Design review of a minibinder against a Sporomusa CobQ/CobB/MinD/ParA nucleotide binding domain-containing protein

Target sequence, possibly one domain of the protein: MQDTDSPLIQGARIKIFLGEFGSGKTELAVNYALQIKGLGFKTAIVDIDLVKPYFRTRENRSLLEKNGIEVVAPEQRLESADLPVLPHNLTRVLSQPDYQVVMDVGGGMAATVLGQFNELFTNNPYQAMLVVNTCRPFTSTAAAIVELFHCIEHASRLKIAGIISNTNLAGATTEQHIQTGLAITEVAAAQLALPIHCVVIPEWLSGKVSTHYPIFILKPYTQYPWIG

Starting binder, 83 residues: MSFWDLLEEDAVADAREYAEQHGKDADRQAAAAQRAVRRVRREYDDDDDDGVDFDDPAVIYERLKDDLDPEVLRRVGMFLYFS

Modelled complex:
């Protein structure tokens, strides 16, 4: 293990990203898992998204597995199933204390499913973060962020420990977007009495955004059609 | 609420917000986004093959590509690709 002081592994070994669609949770989770694996830890990534089961990140799965990261995701079409089914090996990776686990949780129904399995999280310490993108129309104000927080905390039965400021327009993100989004997110964080865990900054803006918050540099591992 | 209902809601909201931010006709942009999503949805509703493989969000993105303003398409792409 190279860097036991890294903020990536500080706190609980199970890190849970929650938020609305379009917040950037998936890209963030891939970045976290790859960086944690690069520190020499056994690493698993969990994909809990019951609303969009058809949009698995096939390219990310290959990348992650090639790097020795265990991917836990549904393998079947949930629209044709009678009941929601959690990934088969979810209990296993959550119960193995030598694993670092990164969970990417979809909105609404996925959070409710986690609430049904609350005993897993009672017995295994976790750190849940609300990922906020103020460039999305349903999280563009502090009031909307606070409302989302309460909805997700209620549905998941998890305790959210902080907020991640992930304001972006994908490849069109500017410093001004990040600073404006951070200011909105600060108002919400203050109202909720929560810390801002970090500010996510895309690699091409590295060194171009000034903040006193911890910075997470987002590397472009995924190819998207608009980055052409 | 189905995936398609959520996609339509997102596309309409993305189009309206983009239009307001850039001084464009928000109602017109929202209506265009709604029509585009409903057209693509009809393509899938007319397909009785339950084995249709949607493991790649690019299928929907490409079917919307010519119907949306490029910036609206980018924002809808964020919904499709970013969980």
């Amino acid at each position: 293990m190279q860097d036991t002081d890294s903020p990536l592994i500080q706190g609980a070994r199970i890190k849970i990203f929650l938020g609305e669609f379009g917040s950037g949770k998936t890209e963030l989770a891939v970045n976290y898992a790859l960086q944690i694996k690069g520190l020499g830890f056994k690493t698993a990534i969990v994909d809990i998204d019951l609303v969009k089961p058809y949009f698995r990140t096939r390219e990310n799965r290959s990348l992650l597995e090639k790097n020795g990261i265990e991917v836990v995701a549904p393998e079947q079409r949930l629209e044709s199933a009678d009941l929601p089914v959690l990934p088969h090996n979810l209990t296993r990776v959550l119960s193995q204390p030598d694993y670092q686990v990164v969970m990417d949780v979809g909105g609404g129904m996925a959070a409710t499913v986690l609430g049904q399995f609350n005993e897993l999280f009672t017995n295994n310490p976790y750190q849940a973060m609300l990922v906020v993108n103020t460039c999305r129309p349903f999280t563009s104000t502090a009031a909307a962020i606070v409302e989302l927080f309460h909805c997700i905390e209620h549905a998941s039965r998890l305790k959210i420990a902080g907020i991640i400021s992930n304001t972006n327009l994908a490849g069109a993100t500017t410093e001004q977007h990040i600073q404006t989004g951070l200011a909105i997110t600060e108002v919400a964080a203050a109202q909720l009495a929560l810390p801002i865990h970090c500010v996510v900054i895309p690699e091409w803006l590295s060194g171009k955004v000034s903040t006193h918050y911890p910075i997470f540099i987002l590397k472009p591992y995924t190819q998207y059609p608009w980055i052409g | 609420m189905s995936f398609w209902d959520l996609l339509e809601e997102d596309a309409v909201a993305d189009a309206r917000e983009y239009a307001e931010q850039h001084g464009k006709d928000a109602d017109r942009q929202a209506a265009a986004a709604q029509r585009a999503v409903r057209r693509v949805r009809r393509e899938y509703d007319d397909d009785d093959d339950d084995g249709v493989d949607f493991d790649d969000p690019a299928v929907i993105y490409e079917r919307l590509k010519d119907d949306l303003d490029p910036e609206v398409l980018r924002r809808v792409g964020m919904f499709l690709y970013f969980s």

The target site comprised the glycine-rich stretch from Glu20 to Thr26, the segment from Asp49 to Arg56, and loops around Arg136, Leu169 and Trp226. The binder's first helix lay against target Phe21, Arg136, Pro137 and Phe138. Its fourth helix ran past Leu169 and Trp226, and its last two residues reached the glycine-rich stretch. All structures and binding effects described here, however plausible, were computed and not measured.

1. The first candidate combined F3R, P57D, E62R and S83D, and ranked far lower than the starting parent sequence. Binder Phe3 had rested against target Lys52 and Pro57 against Phe55, while Ser83 had made backbone hydrogen bonds to Lys25 and Thr26. Glu62 had no consistent partner. The candidate could not be placed reliably on the target, so the loss could not be traced to any one replacement.

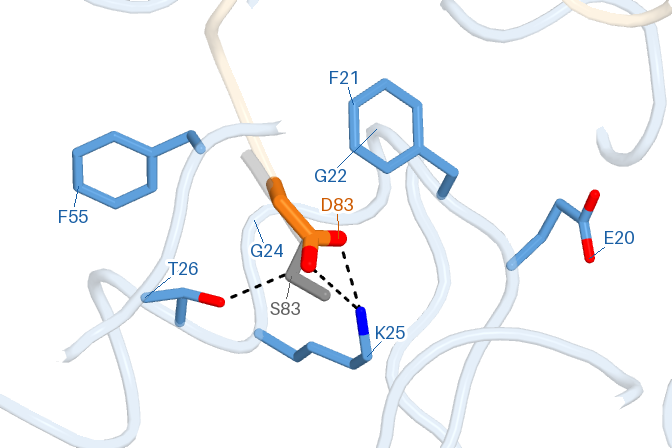
S83D is shown near target Gly24, Lys25 and Thr26, with the old side chain gray, the new one orange and target residues blue. Only one of the repeated predictions is pictured each time, with dashes for its possible hydrogen bonds; a bond that most other predictions lack is treated as absent in the text.

2. With R75N, in the fourth helix, the modelled interaction got stronger. Asparagine gave up the arginine's contact with target Leu169 but kept the backbone hydrogen bond to Arg136. A short, neutral side chain may suit a position so close to a target arginine. Binder Phe82 also shifted, gaining a backbone hydrogen bond with Gly24 while losing side-chain contacts with Gly22 and Trp226. This candidate became the parent sequence.

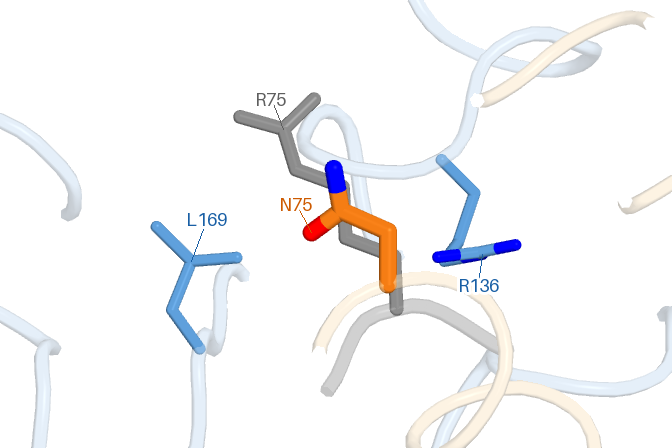
R75N is shown with target Arg136 and Leu169.

3. E9Y, A13G, R74L and L80P together were strongly disfavored by the calculation. In the parent sequence, binder Glu9 and Ala13 had met target Phe138, Arg74 had met Trp226, and Leu80 had made a backbone hydrogen bond to Lys52. No dependable binding geometry emerged for the candidate. Glycine and proline both tend to destabilize helices, a possible cause that these combined replacements could not establish.

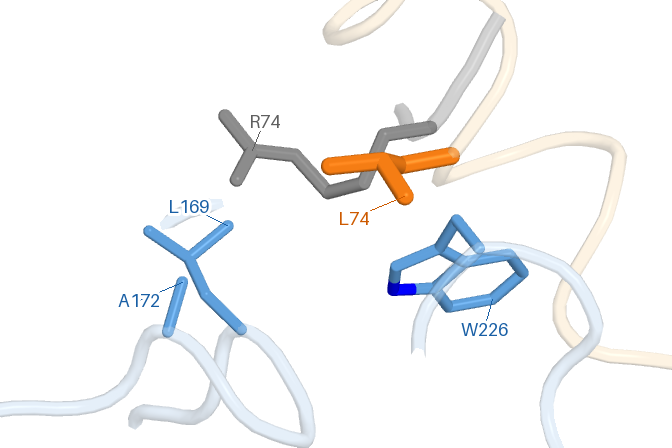
R74L, overlaid on the earlier design's pose, is shown with target Leu169, Ala172 and Trp226.

4. Computed binding went down sharply with L6R, P57E, F79Y and F82Y. Binder Arg6 formed a salt bridge with target Glu20, Glu57 formed another with Arg56, and Tyr79 kept the contact with Phe21. Tyr82, however, only grazed the site, without the backbone hydrogen bonds Phe82 had made to Gly22 and Gly24. The new charge pairs apparently could not offset a loosened tail, though no replacement was isolated.

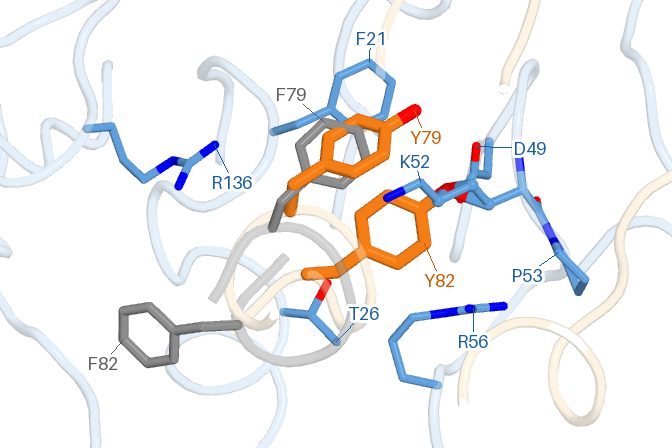
F82Y and F79Y are shown with target Phe21, Thr26, Lys52 and Arg56.

5. The candidate carrying E9R, D14S, E17L and S83D ranked higher. Binder Arg9 stayed against target Phe138 and added a salt bridge to Glu20. Ser14 surrendered a salt bridge to Arg136, while Leu17 settled against Pro137 and Ser140, where glutamate had only brushed the proline. Asp83 paired with Lys25 and made backbone hydrogen bonds with Lys25, Thr26 and Glu27, despite lying near the like-charged Asp49. Better charge matching and nonpolar contact could both have contributed. All four entered the parent sequence, including S83D, which had fared poorly in different company in candidate 1.

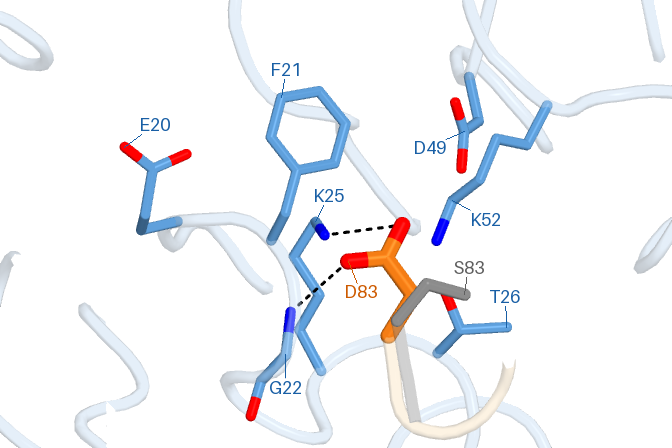
S83D is shown with target Lys25, Thr26, Asp49 and Lys52.

6. A13F, R74K, N75L and D83E were together expected to hurt considerably. Binder Phe13 kept alanine's partners, but Lys74 touched target Trp226 in place of Leu169 and Ala172. Leu75 could not reproduce the side-chain hydrogen bonds that Asn75 had by then made to Cys135 and Arg136. Glu83 lost the Lys25 salt bridge yet remained near Asp49. These polar sites may require a precise side-chain length, but their separate costs were unresolved.

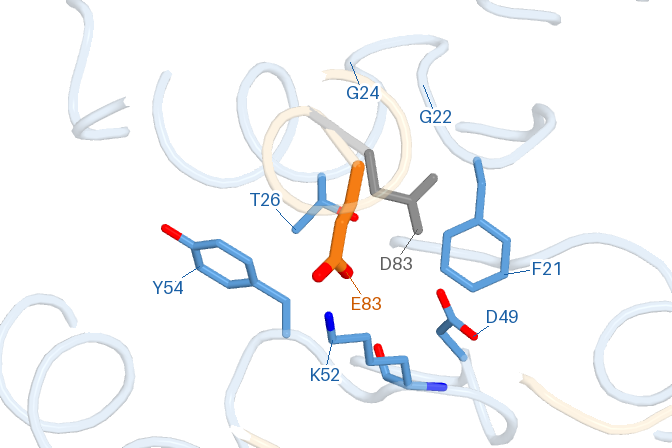
D83E is shown with target Phe21, Gly24, Thr26 and Asp49.

7. The modelled interaction got weaker with L17V, A58L, Y81F and F82Y. Binder Val17 no longer reached target Ser140, and Phe81 lost the contacts Tyr81 had made with Arg56 and Thr222. Leu58 gained Pro225. Tyr82 found a hydrogen bond to Asn166 but lacked the backbone bond to Gly24. The added contacts seemed insufficient to cover the losses, and the parent sequence was retained.

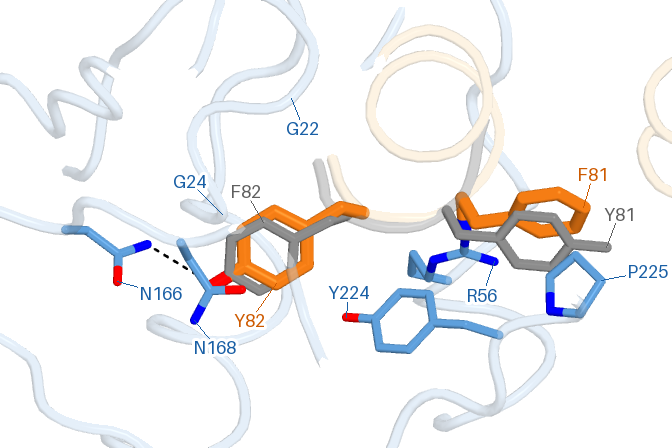
F82Y and Y81F are shown with target Gly24, Arg56, Asn166 and Tyr224.

8. A candidate with A13E, F54K, M78W and Y81Q ranked much lower. Binder Glu13 remained against target Pro137 and Phe138, placing a charge on a nonpolar patch, and position 54 stayed out of regular contact. Trp78 lay against Gly22 and Asn168 instead of Leu169, while Gln81 lost Arg56, Thr222 and Pro225. Binder Phe82 also lost its backbone bond to Gly24. The bulky tryptophan may have displaced the tail, although it was never tested alone.

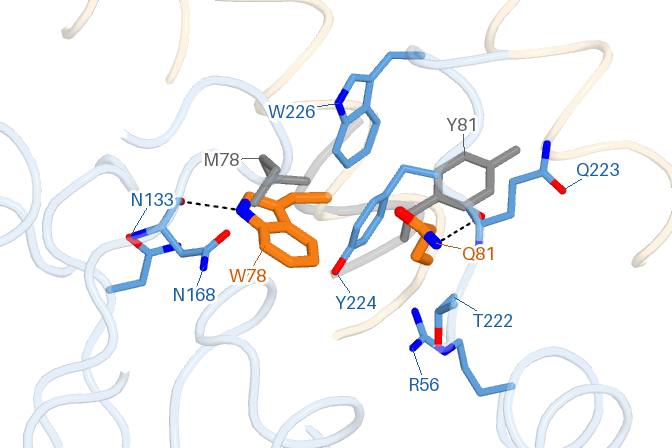
Y81Q and M78W are shown with target Arg56, Asn168, Tyr224 and Trp226.

9. L6F left computed binding essentially unchanged. Like leucine, the phenylalanine in the binder's first helix covered target Phe21 and Val51, and it additionally reached Gly108. Elsewhere, binder Tyr81 lost its backbone hydrogen bond to Arg56. The patch appeared to accept either hydrophobic side chain, and Leu6 stayed.

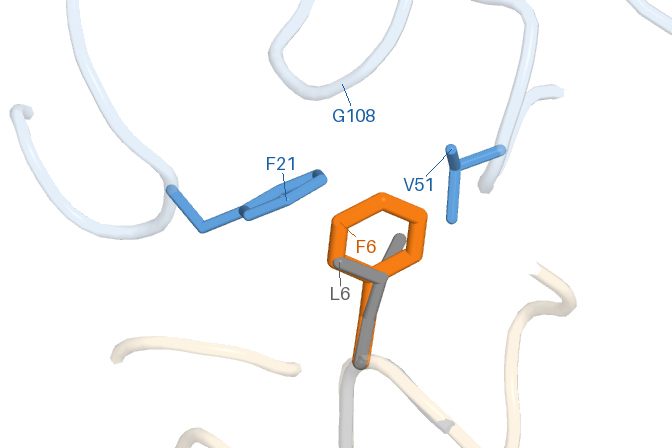
L6F is shown with target Phe21, Val51 and Gly108.

10. F3I ranked level with the parent sequence. Near the binder's N terminus, isoleucine preserved the contacts with target Val51 and Lys52 and added Phe55. An aromatic ring was evidently unnecessary here, and the extra contact brought no clear benefit, so the replacement was not kept.

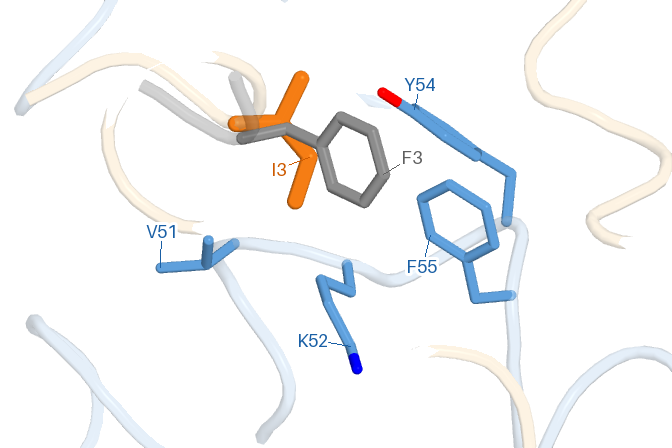
F3I is shown with target Val51, Lys52 and Phe55.

11. F82M was favored by the calculation. Binder Phe82 had spread across target Ser23, Gly24, Glu27, Asn168, Leu218 and Tyr224. Methionine lay against Gly22, Gly24, Tyr224 and Trp226, and the backbone hydrogen bond moved from Gly24 to Gly22. Its flexible chain may fit between the glycines and aromatic rings more comfortably than phenylalanine or tyrosine did, even with fewer partners. Met82 joined the parent sequence.

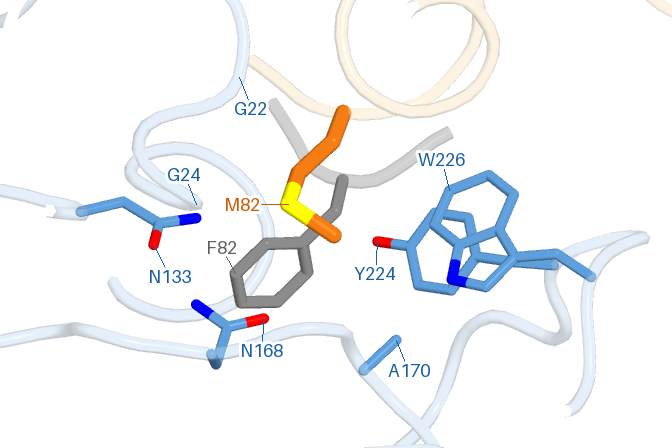
F82M is shown with target Gly22, Gly24, Tyr224 and Trp226.

12. F3S made no appreciable difference to the ranking. Serine scarcely reached target Val51 and lost Lys52, and binder Leu6 also came away from Val51. Together with the isoleucine result, this suggested that position 3 contributed little despite touching the target. Phe3 was retained.

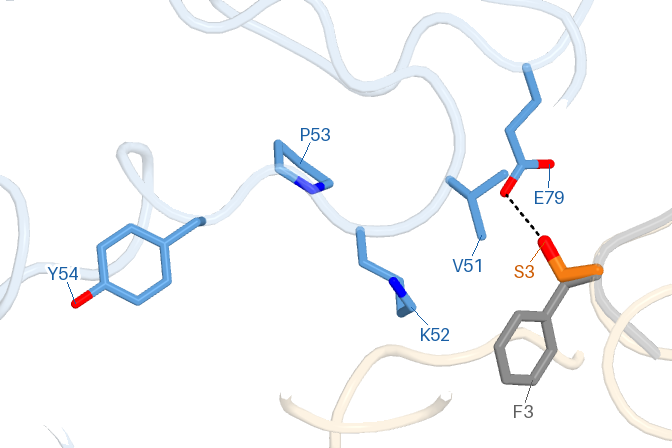
F3S is shown with target Val51, Lys52 and Tyr54.

13. With D10M, the modelled interaction got much weaker. Binder Asp10 had formed a salt bridge with target Arg136, whereas methionine merely lay against Arg136, Pro137 and Phe138. Binder Leu17 also lost Ser140, and Asn75 lost its hydrogen bond to the Cys135 backbone. The charge pair probably anchored the first helix in a way that broader nonpolar contact could not, particularly with Asp14 already gone.

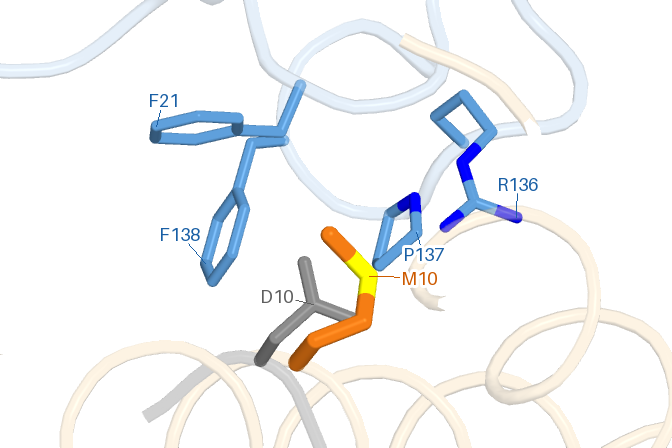
D10M is shown with target Arg136, Pro137 and Phe138.

14. Y81F, this time alone, was neutral in the calculation. At the end of the binder's fourth helix, the ring stayed against target Tyr224 and Pro225, though it lost Trp226. The hydroxyl therefore seemed dispensable, hinting that the decline in candidate 7 came from its other replacements. The parent sequence kept Tyr81.

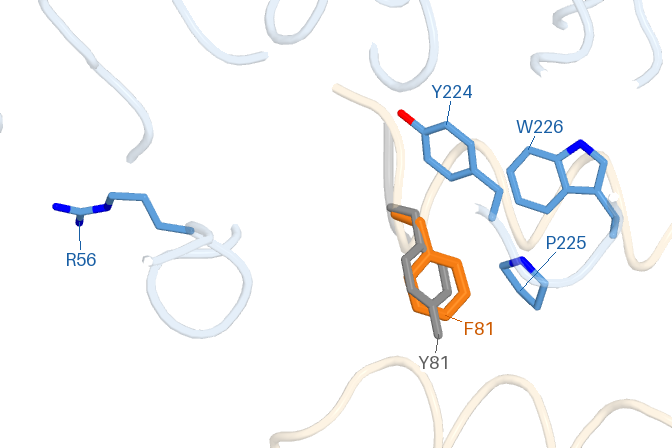
Y81F is shown with target Tyr224, Pro225 and Trp226.

15. Computed binding went down with L17D. Binder Asp17 still touched target Pro137 but, like the earlier valine, fell short of Ser140. Leucine probably supplied both the reach and the nonpolar surface suited to this spot, a reading consistent with the marginal contact of the original glutamate. Leu17 stayed.

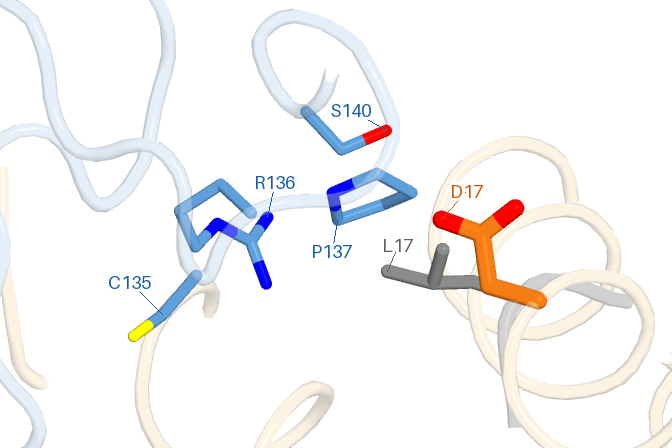
L17D is shown with target Pro137 and Ser140.

16. R74N was heavily disfavored by the calculation. Binder Arg74 had spanned target Leu169 and Trp226. Asparagine kept the tryptophan contact and added a hydrogen bond to it, but lost Leu169, and binder Met82 came away from Gly22 and Gly24. Arginine's long side chain may have helped seat the fourth helix and the tail beyond it, so the replacement was dropped.

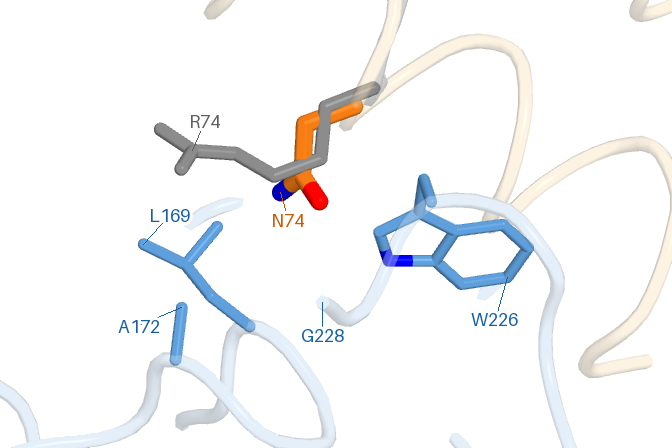
R74N is shown with target Leu169, Ala172 and Trp226.

The best design was candidate 11, carrying E9R, D14S, E17L, R75N, F82M and S83D. It ranked far higher than the start, and its interface was predicted with confidence.

Final sequence: MSFWDLLERDAVASARLYAEQHGKDADRQAAAAQRAVRRVRREYDDDDDDGVDFDDPAVIYERLKDDLDPEVLRNVGMFLYMD

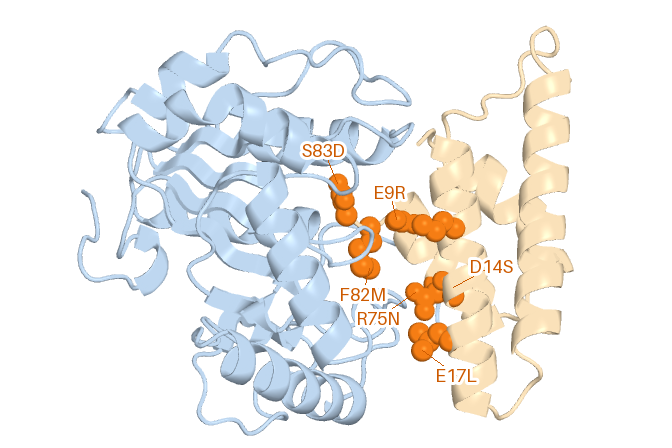
The whole final complex is shown with the target pale blue, the binder pale orange and side chains that differ from the start as orange spheres.

The predictions favored a binder that held both the target's Arg136 loop and its glycine-rich stretch. The clearest preferences were at binder positions tested singly: aspartate at 10 to pair with target Arg136, leucine at 17 against Pro137 and Ser140, arginine at 74 across Leu169 and Trp226, asparagine at 75 beside Cys135 and Arg136, and flexible methionine at 82 between Gly22 and Tyr224. Binder Arg9 opposite target Glu20 and Asp83 opposite Lys25 were supported only as part of a group.

Nonpolar contacts from binder Leu6, Ala13, Met78 and Phe79 completed the interface. Position 6 accepted leucine or phenylalanine, position 81 accepted either tyrosine or phenylalanine, and position 3 tolerated even serine. The calculation disfavored removing the charge at 10, placing an acid at 17 and shortening 74 to asparagine. Tyrosine at 82, tryptophan at 78, glutamate at 83 and helix-breaking residues appeared only in lower-ranked combinations, and so warranted caution. Added contacts or hydrogen bonds did not reliably raise computed binding, least of all when the binder's tail lost its hold on the target's glycines.